Walking a small binder across a flavodoxin-like domain

The surface covered by the binder in this walk-through is a broad, mostly greasy patch on a bacterial protein. One side is a helix lined with small and aromatic side chains, the middle is an exposed strand edge, and the far side is a set of loops carrying aromatic and charged residues. The target is a flavodoxin-like fold domain-containing protein from Bacillales, a fold best known from proteins that bind flavin cofactors.

Target sequence: MNMAKVLYITAHPHDETVSYSMATAKAFIESYKEANPSDEVVHIDLYKENIPHIDADVFAGWGKLQSGAGFDTLSAEEQAKVARLNELSDQFVSADKYVFVSPLWNFSFPPVLKAYIDSVAVAGKTFKYTEQGPVGLLTDKKKLSHPSTWRILL

On the target, the helix side of the patch includes Y20, A23, T24, F28 and Y32. The strand edge runs through K97, Y98, V99, F100, V101 and S102. The loops contribute H12, S108 and F109, and the stretch from W150 to L154 near the chain's end.

The binder is a 76-residue miniprotein with three helices and two strands.

Starting binder sequence: DEEEEKKKLIEKFAKEIAKRFNSDKPIADSLAIPENDDDGNFAFIYAFSSKTSPSEIIQTLIDMEQQPKEVLEALQ

Folding the sequences together gives this model.
Amino acid sequence: MNMAKVLYITAHPHDETVSYSMATAKAFIESYKEANPSDEVVHIDLYKENIPHIDADVFAGWGKLQSGAGFDTLSAEEQAKVARLNELSDQFVSADKYVFVSPLWNFSFPPVLKAYIDSVAVAGKTFKYTEQGPVGLLTDKKKLSHPSTWRILL
Amino acid sequence: DEEEEKKKLIEKFAKEIAKRFNSDKPIADSLAIPENDDDGNFAFIYAFSSKTSPSEIIQTLIDMEQQPKEVLEALQ
């Protein structure tokens, strides 16, 4: 019996009683849990979680570790932020399925989602540099074409 | 009456997300349908199948941030 791990990641300050997208996502997740009772669904609410920014403490902690220092020699703030970033990236890589729920503000997602992406986008762990190879595959993205869902919502 | 119609739309979109979430295909075919929030902003739900690698997920989110207009036009 295979237990899948699902990350349900929300970057919305409002809940399902206010937000239509949060209500839709909640209906989906509840239905998923009912259909897959042995699966683990972890809700990561980015407005309630500690999502460190990559800041001076993080750079200092990383720099010391790269120079061969032991983790226990980092300052308390450096240890906390570095450990939390490692926890987030390890959690991200360990999951089998992912759902993201976010508004778009000023043509981009909220800053807290960017901070989460920064914490999980680790070279050699979560992404690889691919400069010319995927370009041909990007032209197939035009298959994303049907607008009917927006008319239903309005 | 209006409340019941809203519940039907929520259920319809939740089922559509579930269908994409369980797809055997990579993320290029499993795109969540963006929805307006109550405050008039766009919102999106991306559900990634187990066939979508972590690096593809990150690239999809980066692409959405860079070209939201192209994604929205593809949904029209």

Every structure here is a computed model, and every effect on binding comes from a calculated interface score, not an experiment. The model cannot place the starting binder on the target reliably, so its first contacts are unknown. Each trial makes a few mutations in the template, the best design so far, and a trial's design becomes the new template only if it is predicted to bind better.

Trial 1 combines D to R at position 38 in a loop, I to N at position 45 in the second strand, and L to V at position 75 in the third helix. No dependable contacts can be assigned to the old residues. The combination is predicted to bind more weakly, and the template stays as it was. The new design cannot be placed reliably either, so the contacts offer no explanation, though swapping greasy I45 for polar N may cost the binder some of its own packing.

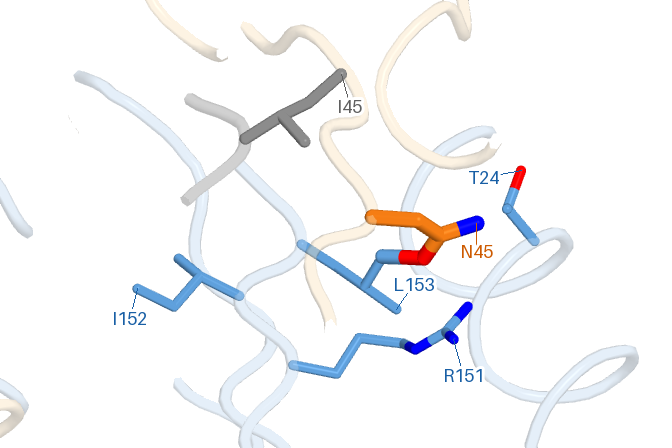
With the old side chain in gray, the new one in orange and the target's residues in blue, this close-up shows I45N near target T24, R151, I152 and L153, the old binder laid onto the new pose. Only one of the repeated predictions is pictured each time, with dashes for its possible hydrogen bonds; the text follows the consensus of the predictions, so the two can differ.

Trial 2 changes F to E at position 13 in the first helix, I to E at position 27 in a loop, and S to P at position 49 in a loop. The old contacts are again unknown. Together the mutations are predicted to boost binding by a large margin, and this design becomes the template. The binder now has a dependable pose, in which E13 forms a salt bridge with target R151 and rests against L153. E27 has no lasting contact, and P49 only grazes D96 and K97. The opposite charges of E13 and R151 probably help, but the three mutations are not separated.

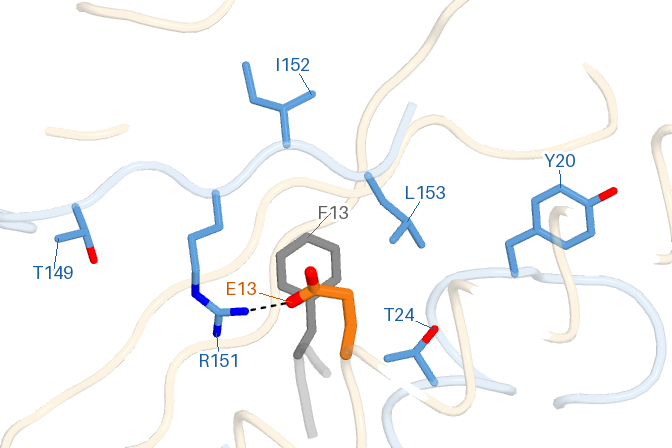
A close-up of F13E with target Y20, T24, T149, R151, I152 and L153.

Trial 3 makes two conservative mutations: I to L at position 17 in the first helix, where I17 sits against target F28, and V to I at position 71 in the third helix, where V71 touches I152. The pair is predicted to be helpful, and both mutations are carried forward. L17 keeps its place against F28, while I71 now meets W150. Nearby, A14 gains contact with T24, although E13 loses its salt bridge with R151. The extra bulk of I71 may suit the broad face of W150, but the share owed to each mutation is unknown.

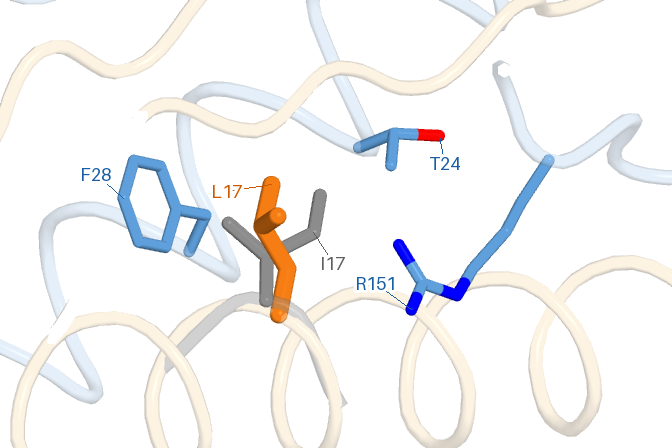
A close-up of I17L with target T24, F28 and R151.

Trial 4 tests N to P at position 36, F to L at position 48 and T to Q at position 52. The side chain of N36, in a loop, hydrogen-bonds to the target backbone at V18 and Y20. F48, in the second strand, pairs backbone to backbone with Y98 and covers Y98 and F100. T52, in a loop, leans on Y98. The set is predicted to be very damaging, and the template is kept. L48 retains its contacts, but P36 and Q52 lose theirs and the whole pose shifts. Proline has no polar side chain to replace N36's hydrogen bonds, which likely contributes.

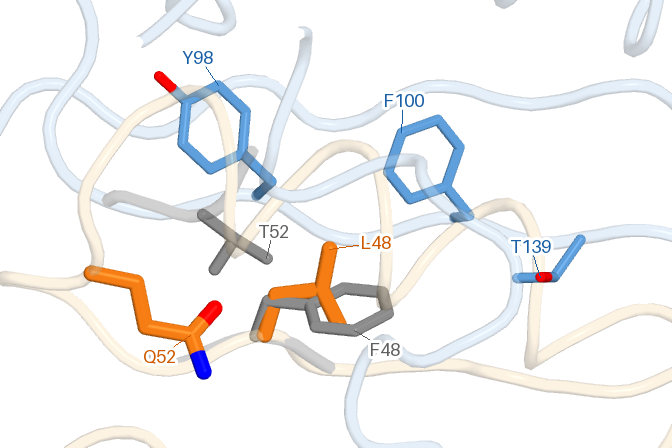
A close-up of F48L and T52Q with target Y98, F100 and T139.

Trial 5 brings L to Y at position 9, E to Q at position 35 and T to F at position 52. L9, in the first helix, rests on target L153. E35, in a loop, hydrogen-bonds to H12, S19 and S21 and to the backbone of Y20 and S21. T52 still touches Y98. The result is predicted to bind far more weakly, so nothing is carried forward. Y9 stays on L153 and F52 moves to L144, but Q35 merely brushes Y20, and N36 loses its hydrogen bonds as well. Losing the negative charge at 35 may weaken this polar corner.

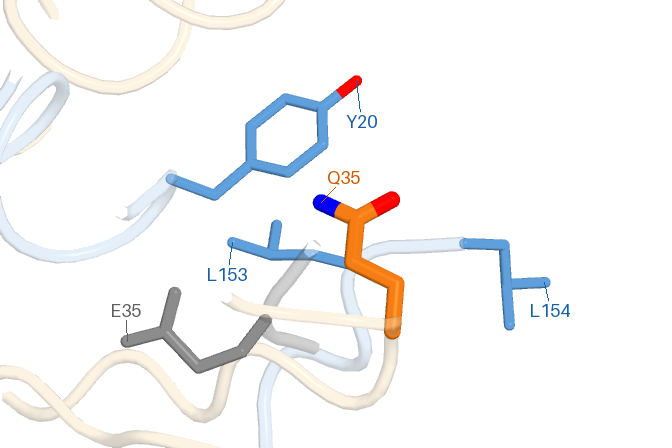
A close-up of E35Q with target Y20, L153 and L154, the old binder laid onto the new pose.

Trial 6 turns to the end of the second strand and the loop after it: F to T at position 48, K to V at position 51 and T to I at position 52. F48 covers Y98 and F100, the side chain of K51 hydrogen-bonds to the backbone of V93 and A95, and T52 touches Y98. This combination is predicted to diminish binding severely, and the template stands. The new design has no dependable pose, so its contacts cannot be read. One plausible factor is that T is smaller and more polar than the ring it replaces at 48.

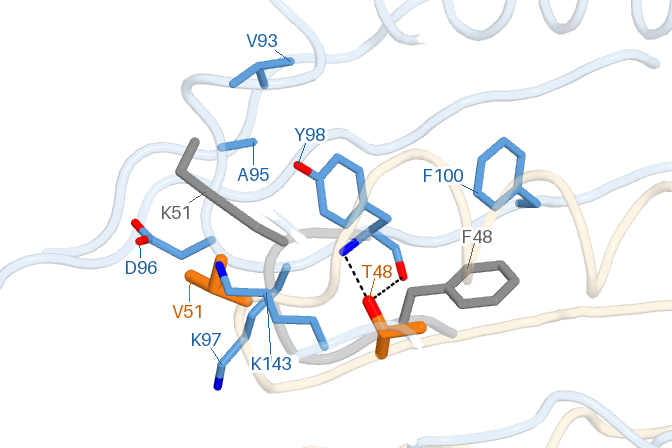
A close-up of K51V and F48T with target V93, A95, D96, K97, Y98, F100 and K143.

Trial 7 places E for A at position 18, L for P at position 54 and A for I at position 71. A18, in the first helix, lies against target F28 and S31. P54, in the second helix, touches F92, V120, A121 and T126, and I71 touches W150. The trio is predicted to be harmful, and the template does not change. E18 keeps its neighbors and adds Y32, and L54 holds F92 and V93, but A71 reaches nothing. The small side chain of A71 probably leaves W150 less covered.

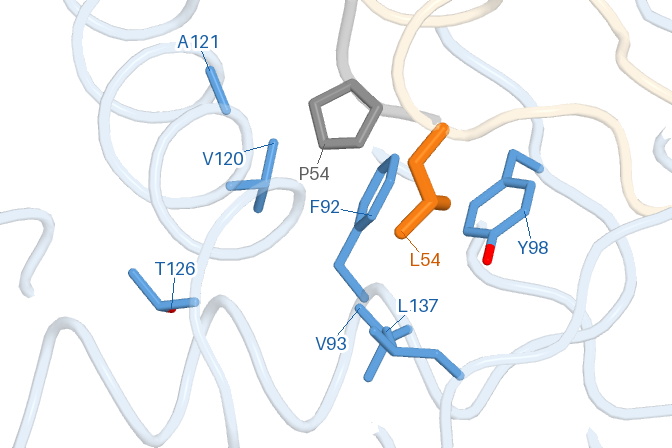
A close-up of P54L with target F92, V93, Y98, V120, A121, T126 and L137.

Trial 8 mutates I to D at position 10, R to Q at position 20 and D to T at position 63. I10, in the first helix, nestles among target Y20, A23 and T24. R20, farther along that helix, lies against R151 despite their matching charges, and D63, in the second helix, only skims H146. Binding is predicted to fall sharply, and the template is retained. D10 hydrogen-bonds to Y20 but loses A23 and T24, while Q20 and T63 have no lasting contacts. A charged side chain in a mostly greasy pocket is a likely part of the cost.

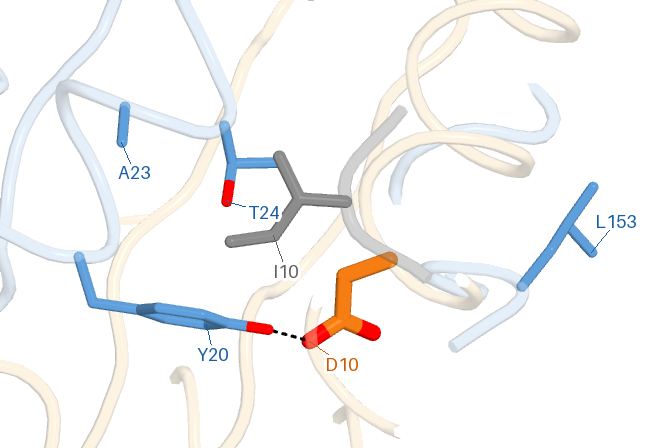
A close-up of I10D with target Y20, A23, T24 and L153.

Trial 9 consists of E to K at position 13, T to N at position 60 and E to D at position 65. E13 now rests on target L153, T60 has no lasting contact, and E65, in the second helix, hydrogen-bonds to S108 and touches F109. The set is predicted to be damaging, and the template remains. K13 hardly meets L153, N60 reaches L144, and D65 keeps its bond to S108. Elsewhere, R20 and D29 lose their contacts with R151. A positive charge at 13 may be unwelcome near that arginine.

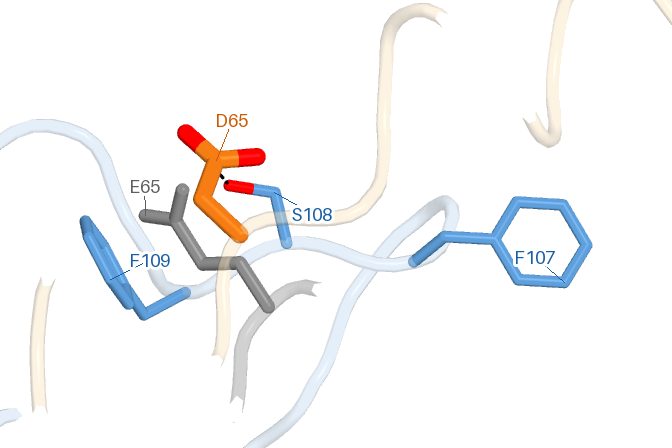
A close-up of E65D with target F107, S108 and F109, the old binder laid onto the new pose.

Trial 10 introduces L to R at position 9, A to N at position 43 and E to R at position 70. L9 rests on target L153, A43 in the second strand sits against P103, and E70 in the third helix touches nothing lasting. The design is predicted to bind far more weakly and is set aside. Yet R9 gains L154 and a hydrogen bond to its backbone, and N43 bonds to H12 and S21. E35 loses its bond to H12, but the contacts as a whole do not explain so large a drop.

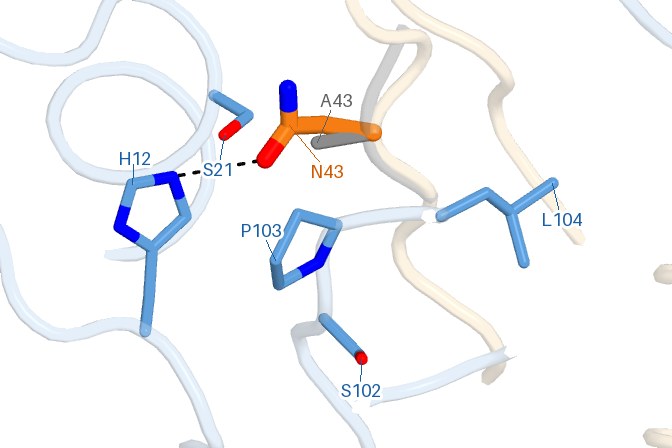
A close-up of A43N with target H12, S21, S102, P103 and L104.

Trial 11 pairs I to L at position 10 with E to K at position 35 and F to L at position 48. As before, I10 fills the space by Y20, A23 and T24, E35 holds its network around H12, S19 and S21, and F48 covers Y98 and F100. The combination is predicted to be highly damaging, and the template is unchanged. L10 keeps only Y20, L48 keeps Y98 but not F100, and K35 has no lasting contact. Reversing the charge at 35 probably undoes its polar network, although the other two mutations may also matter.

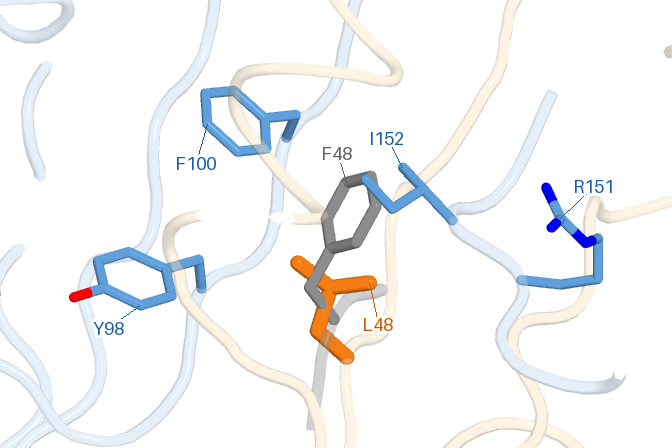
A close-up of F48L with target Y98, F100, R151 and I152.

Trial 12 revisits position 36 with N to P, alongside N to T at position 22. N22, near the end of the first helix, touches target Y32 and hydrogen-bonds to the target's own N36. The binder's N36 bonds to the backbone of V18 and Y20. The pair is predicted to be harmful, and the template carries on. T22 keeps its hydrogen bond but loses Y32, and P36 again makes no lasting contact. As in trial 4, proline cannot supply the lost side-chain hydrogen bonds, a likely part of the cost.

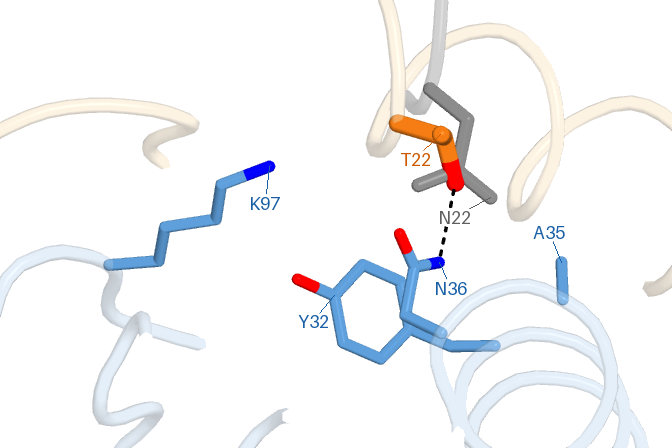
A close-up of N22T with target Y32, A35, N36 and K97.

Trial 13 swaps F for H at position 21, N for Q at position 22 and I for F at position 62. F21, in the first helix, lies against target F28, Y32 and K97. N22 makes the contacts just described, and I62, in the second helix, touches nothing lasting. The outcome is a large predicted loss of binding, so the template stays. H21 keeps F28 and Y32 but not K97, Q22 only grazes A35 and N36, and F62 finds I117. The more polar ring of histidine may suit this greasy spot less well.

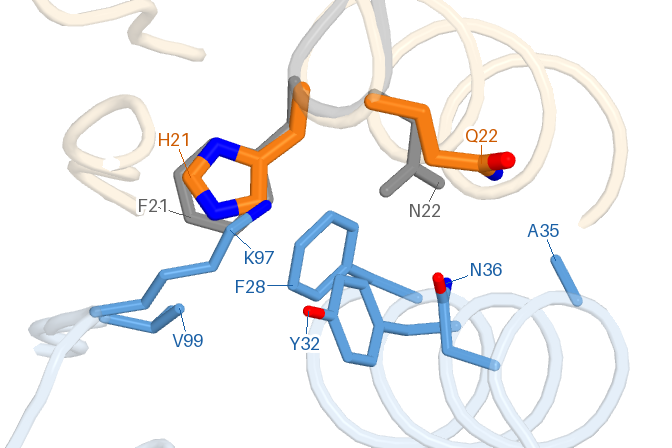
A close-up of F21H and N22Q with target F28, Y32, A35, N36, K97 and V99.

Trial 14 mutates A to T at position 32, E to T at position 35 and M to W at position 64. A32, in the first strand, pairs backbone to backbone with target R151 and L153 and touches W150. E35 holds its hydrogen-bond network, and M64, in the second helix, touches W150. Together these are predicted to be very harmful, and none is kept. The pose shifts, T32 loses its strand pairing, T35 is left with only Y20, and W64 moves to L104. T is shorter than E and uncharged, which may explain the lost network at 35.

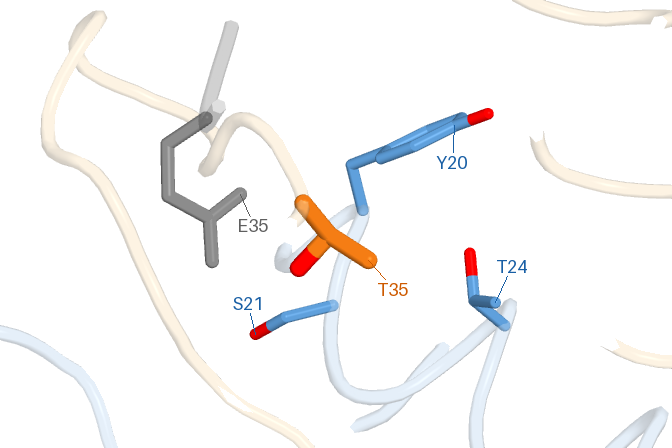
A close-up of E35T with target Y20, S21 and T24, the old binder laid onto the new pose.

Trial 15 joins Y to Q at position 46, I to V at position 57 and E to K at position 73. Y46, in the second strand, pairs backbone to backbone with target F100 and covers its ring. I57, in the second helix, touches F92 and F100, and E73, in the third helix, has no lasting contact. The combination is predicted to be advantageous, and it becomes the new template. Q46 keeps the backbone pairing without covering the ring, V57 adds Y98, and K73 still touches nothing. Elsewhere, F21 gains V6 and a hydrogen bond from its own backbone to K97, and D24 forms a salt bridge with K97, while K51 loses its hydrogen bonds. That new charge pairing may help, but no single mutation can be credited.

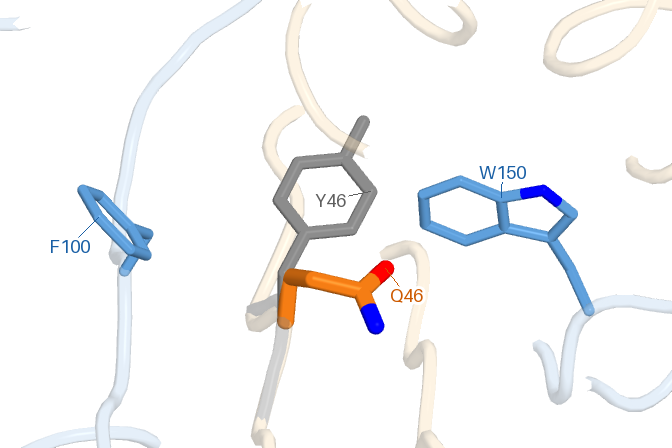
A close-up of Y46Q with target F100 and W150.

Trial 16 changes S to N at position 30, F to Y at position 42 and E to M at position 65. S30, in the first strand, touches target W150 and pairs with the backbone of R151. F42, in the second strand, pairs with the backbone of L104, and E65 bonds to S108 and touches F109. The trio is predicted to be tolerated, with binding about the same, and the template is not replaced. N30 and Y42 keep their contacts. M65 gives up the bond to S108 but covers F109, L113 and K114, so greasy contact may roughly repay the lost polar one.

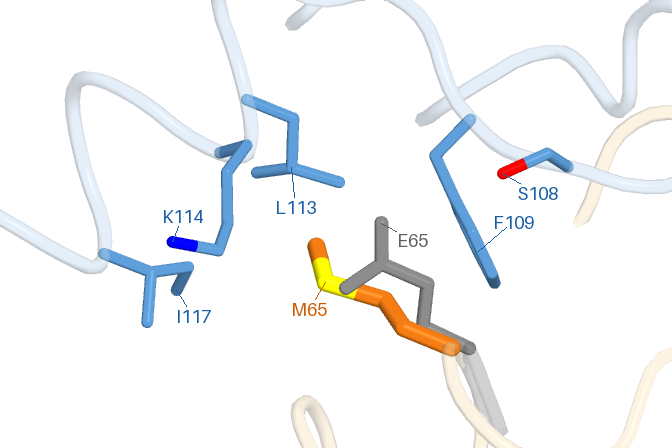
A close-up of E65M with target S108, F109, L113, K114 and I117.

Trial 17 enlarges two side chains, L to F at position 31 and A to Y at position 74, and adds K to Q at position 51. L31, in the first strand, touches target R151 and I152. K51 now only skims D96 and D140, and A74, in the third helix, touches W150. The set is predicted to diminish binding, and the template holds. The new residues do make contacts: F31 with R151 and L153, Q51 with K141 and K142, Y74 with W150 and I152. However, L9 loses L153, I10 loses Y20 and A14 loses T24. The added bulk may disturb the first helix, though the contacts do not prove it.

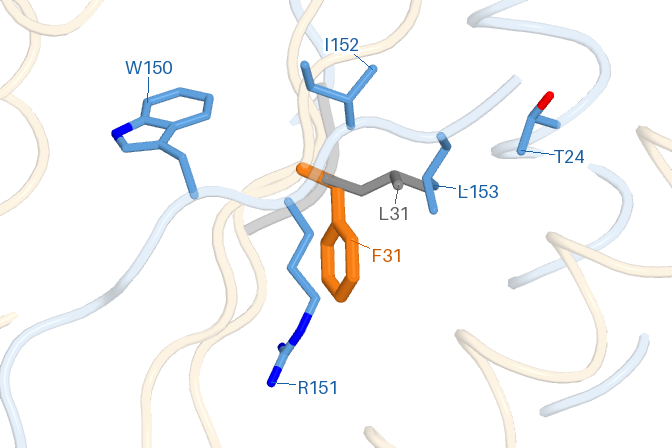
A close-up of L31F with target T24, W150, R151, I152 and L153.

Trial 18 alters only the first helix: E to Y at position 3, K to N at position 6 and F to I at position 21. E3 has no lasting contact, and K6 lies along target Y20. F21 reaches V6, F28, Y32, K97 and V99, and its backbone hydrogen-bonds to K97. The trio is predicted to bind much more weakly, and the template is kept. Y3 still touches nothing and N6 hydrogen-bonds to Y20, but I21 loses V6, V99 and the backbone bond, and D24 loses its salt bridge with K97. Isoleucine is smaller than phenylalanine and has no ring, so it probably fills this spot less well.

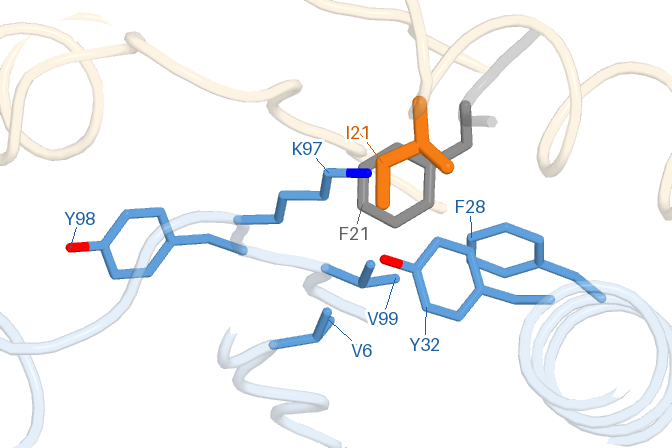
A close-up of F21I with target V6, F28, Y32, K97, Y98 and V99.

The best design overall is therefore the one from trial 15, which also carries the mutations from trials 2 and 3. It is predicted to bind far better than the starting binder.

Final binder sequence: DEEEEKKKLIEKEAKELAKRFNSDKPEADSLAIPENDDDGNFAFIQAFPSKTSPSEVIQTLIDMEQQPKEILKALQ

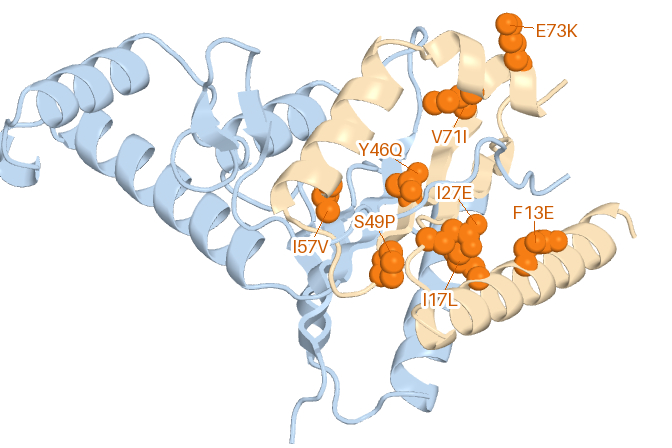
The whole final complex, with the target in pale blue, the binder in pale orange, and the side chains that differ from the start as orange spheres.

What does this target want from a binder? The predictions favor a first helix with a greasy face: L9 by target L153, I10 among Y20, A23 and T24, L17 on F28, and an aromatic F21 reaching F28, Y32 and K97. Charge at 9 or 10, and H or I at 21, appear only in designs predicted to be much weaker. At 13, E belongs to the first large gain and K to a loss, which hints that negative charge suits the neighborhood of R151.

The loop after the first strand calls for polar side chains that can hydrogen-bond. E35 is the safest choice, since Q, K and T all come with large predicted losses, and N36 is better not replaced by proline, which fails in two different combinations. In the second strand, F48 covers Y98 and F100, and both L and T there accompany large losses. Position 46 seems freer, because Q keeps the backbone pairing. The second and third helices want modest greasy residues, such as P54, V57 and I58 around F92, and I71 near L104 and W150. Position 65 accepts either E or M.

Nearly all of these lessons come from mutations made together, so they are leanings, not proofs. The predictions also warn against counting contacts: trials 10 and 17 both add new ones and still come out weaker.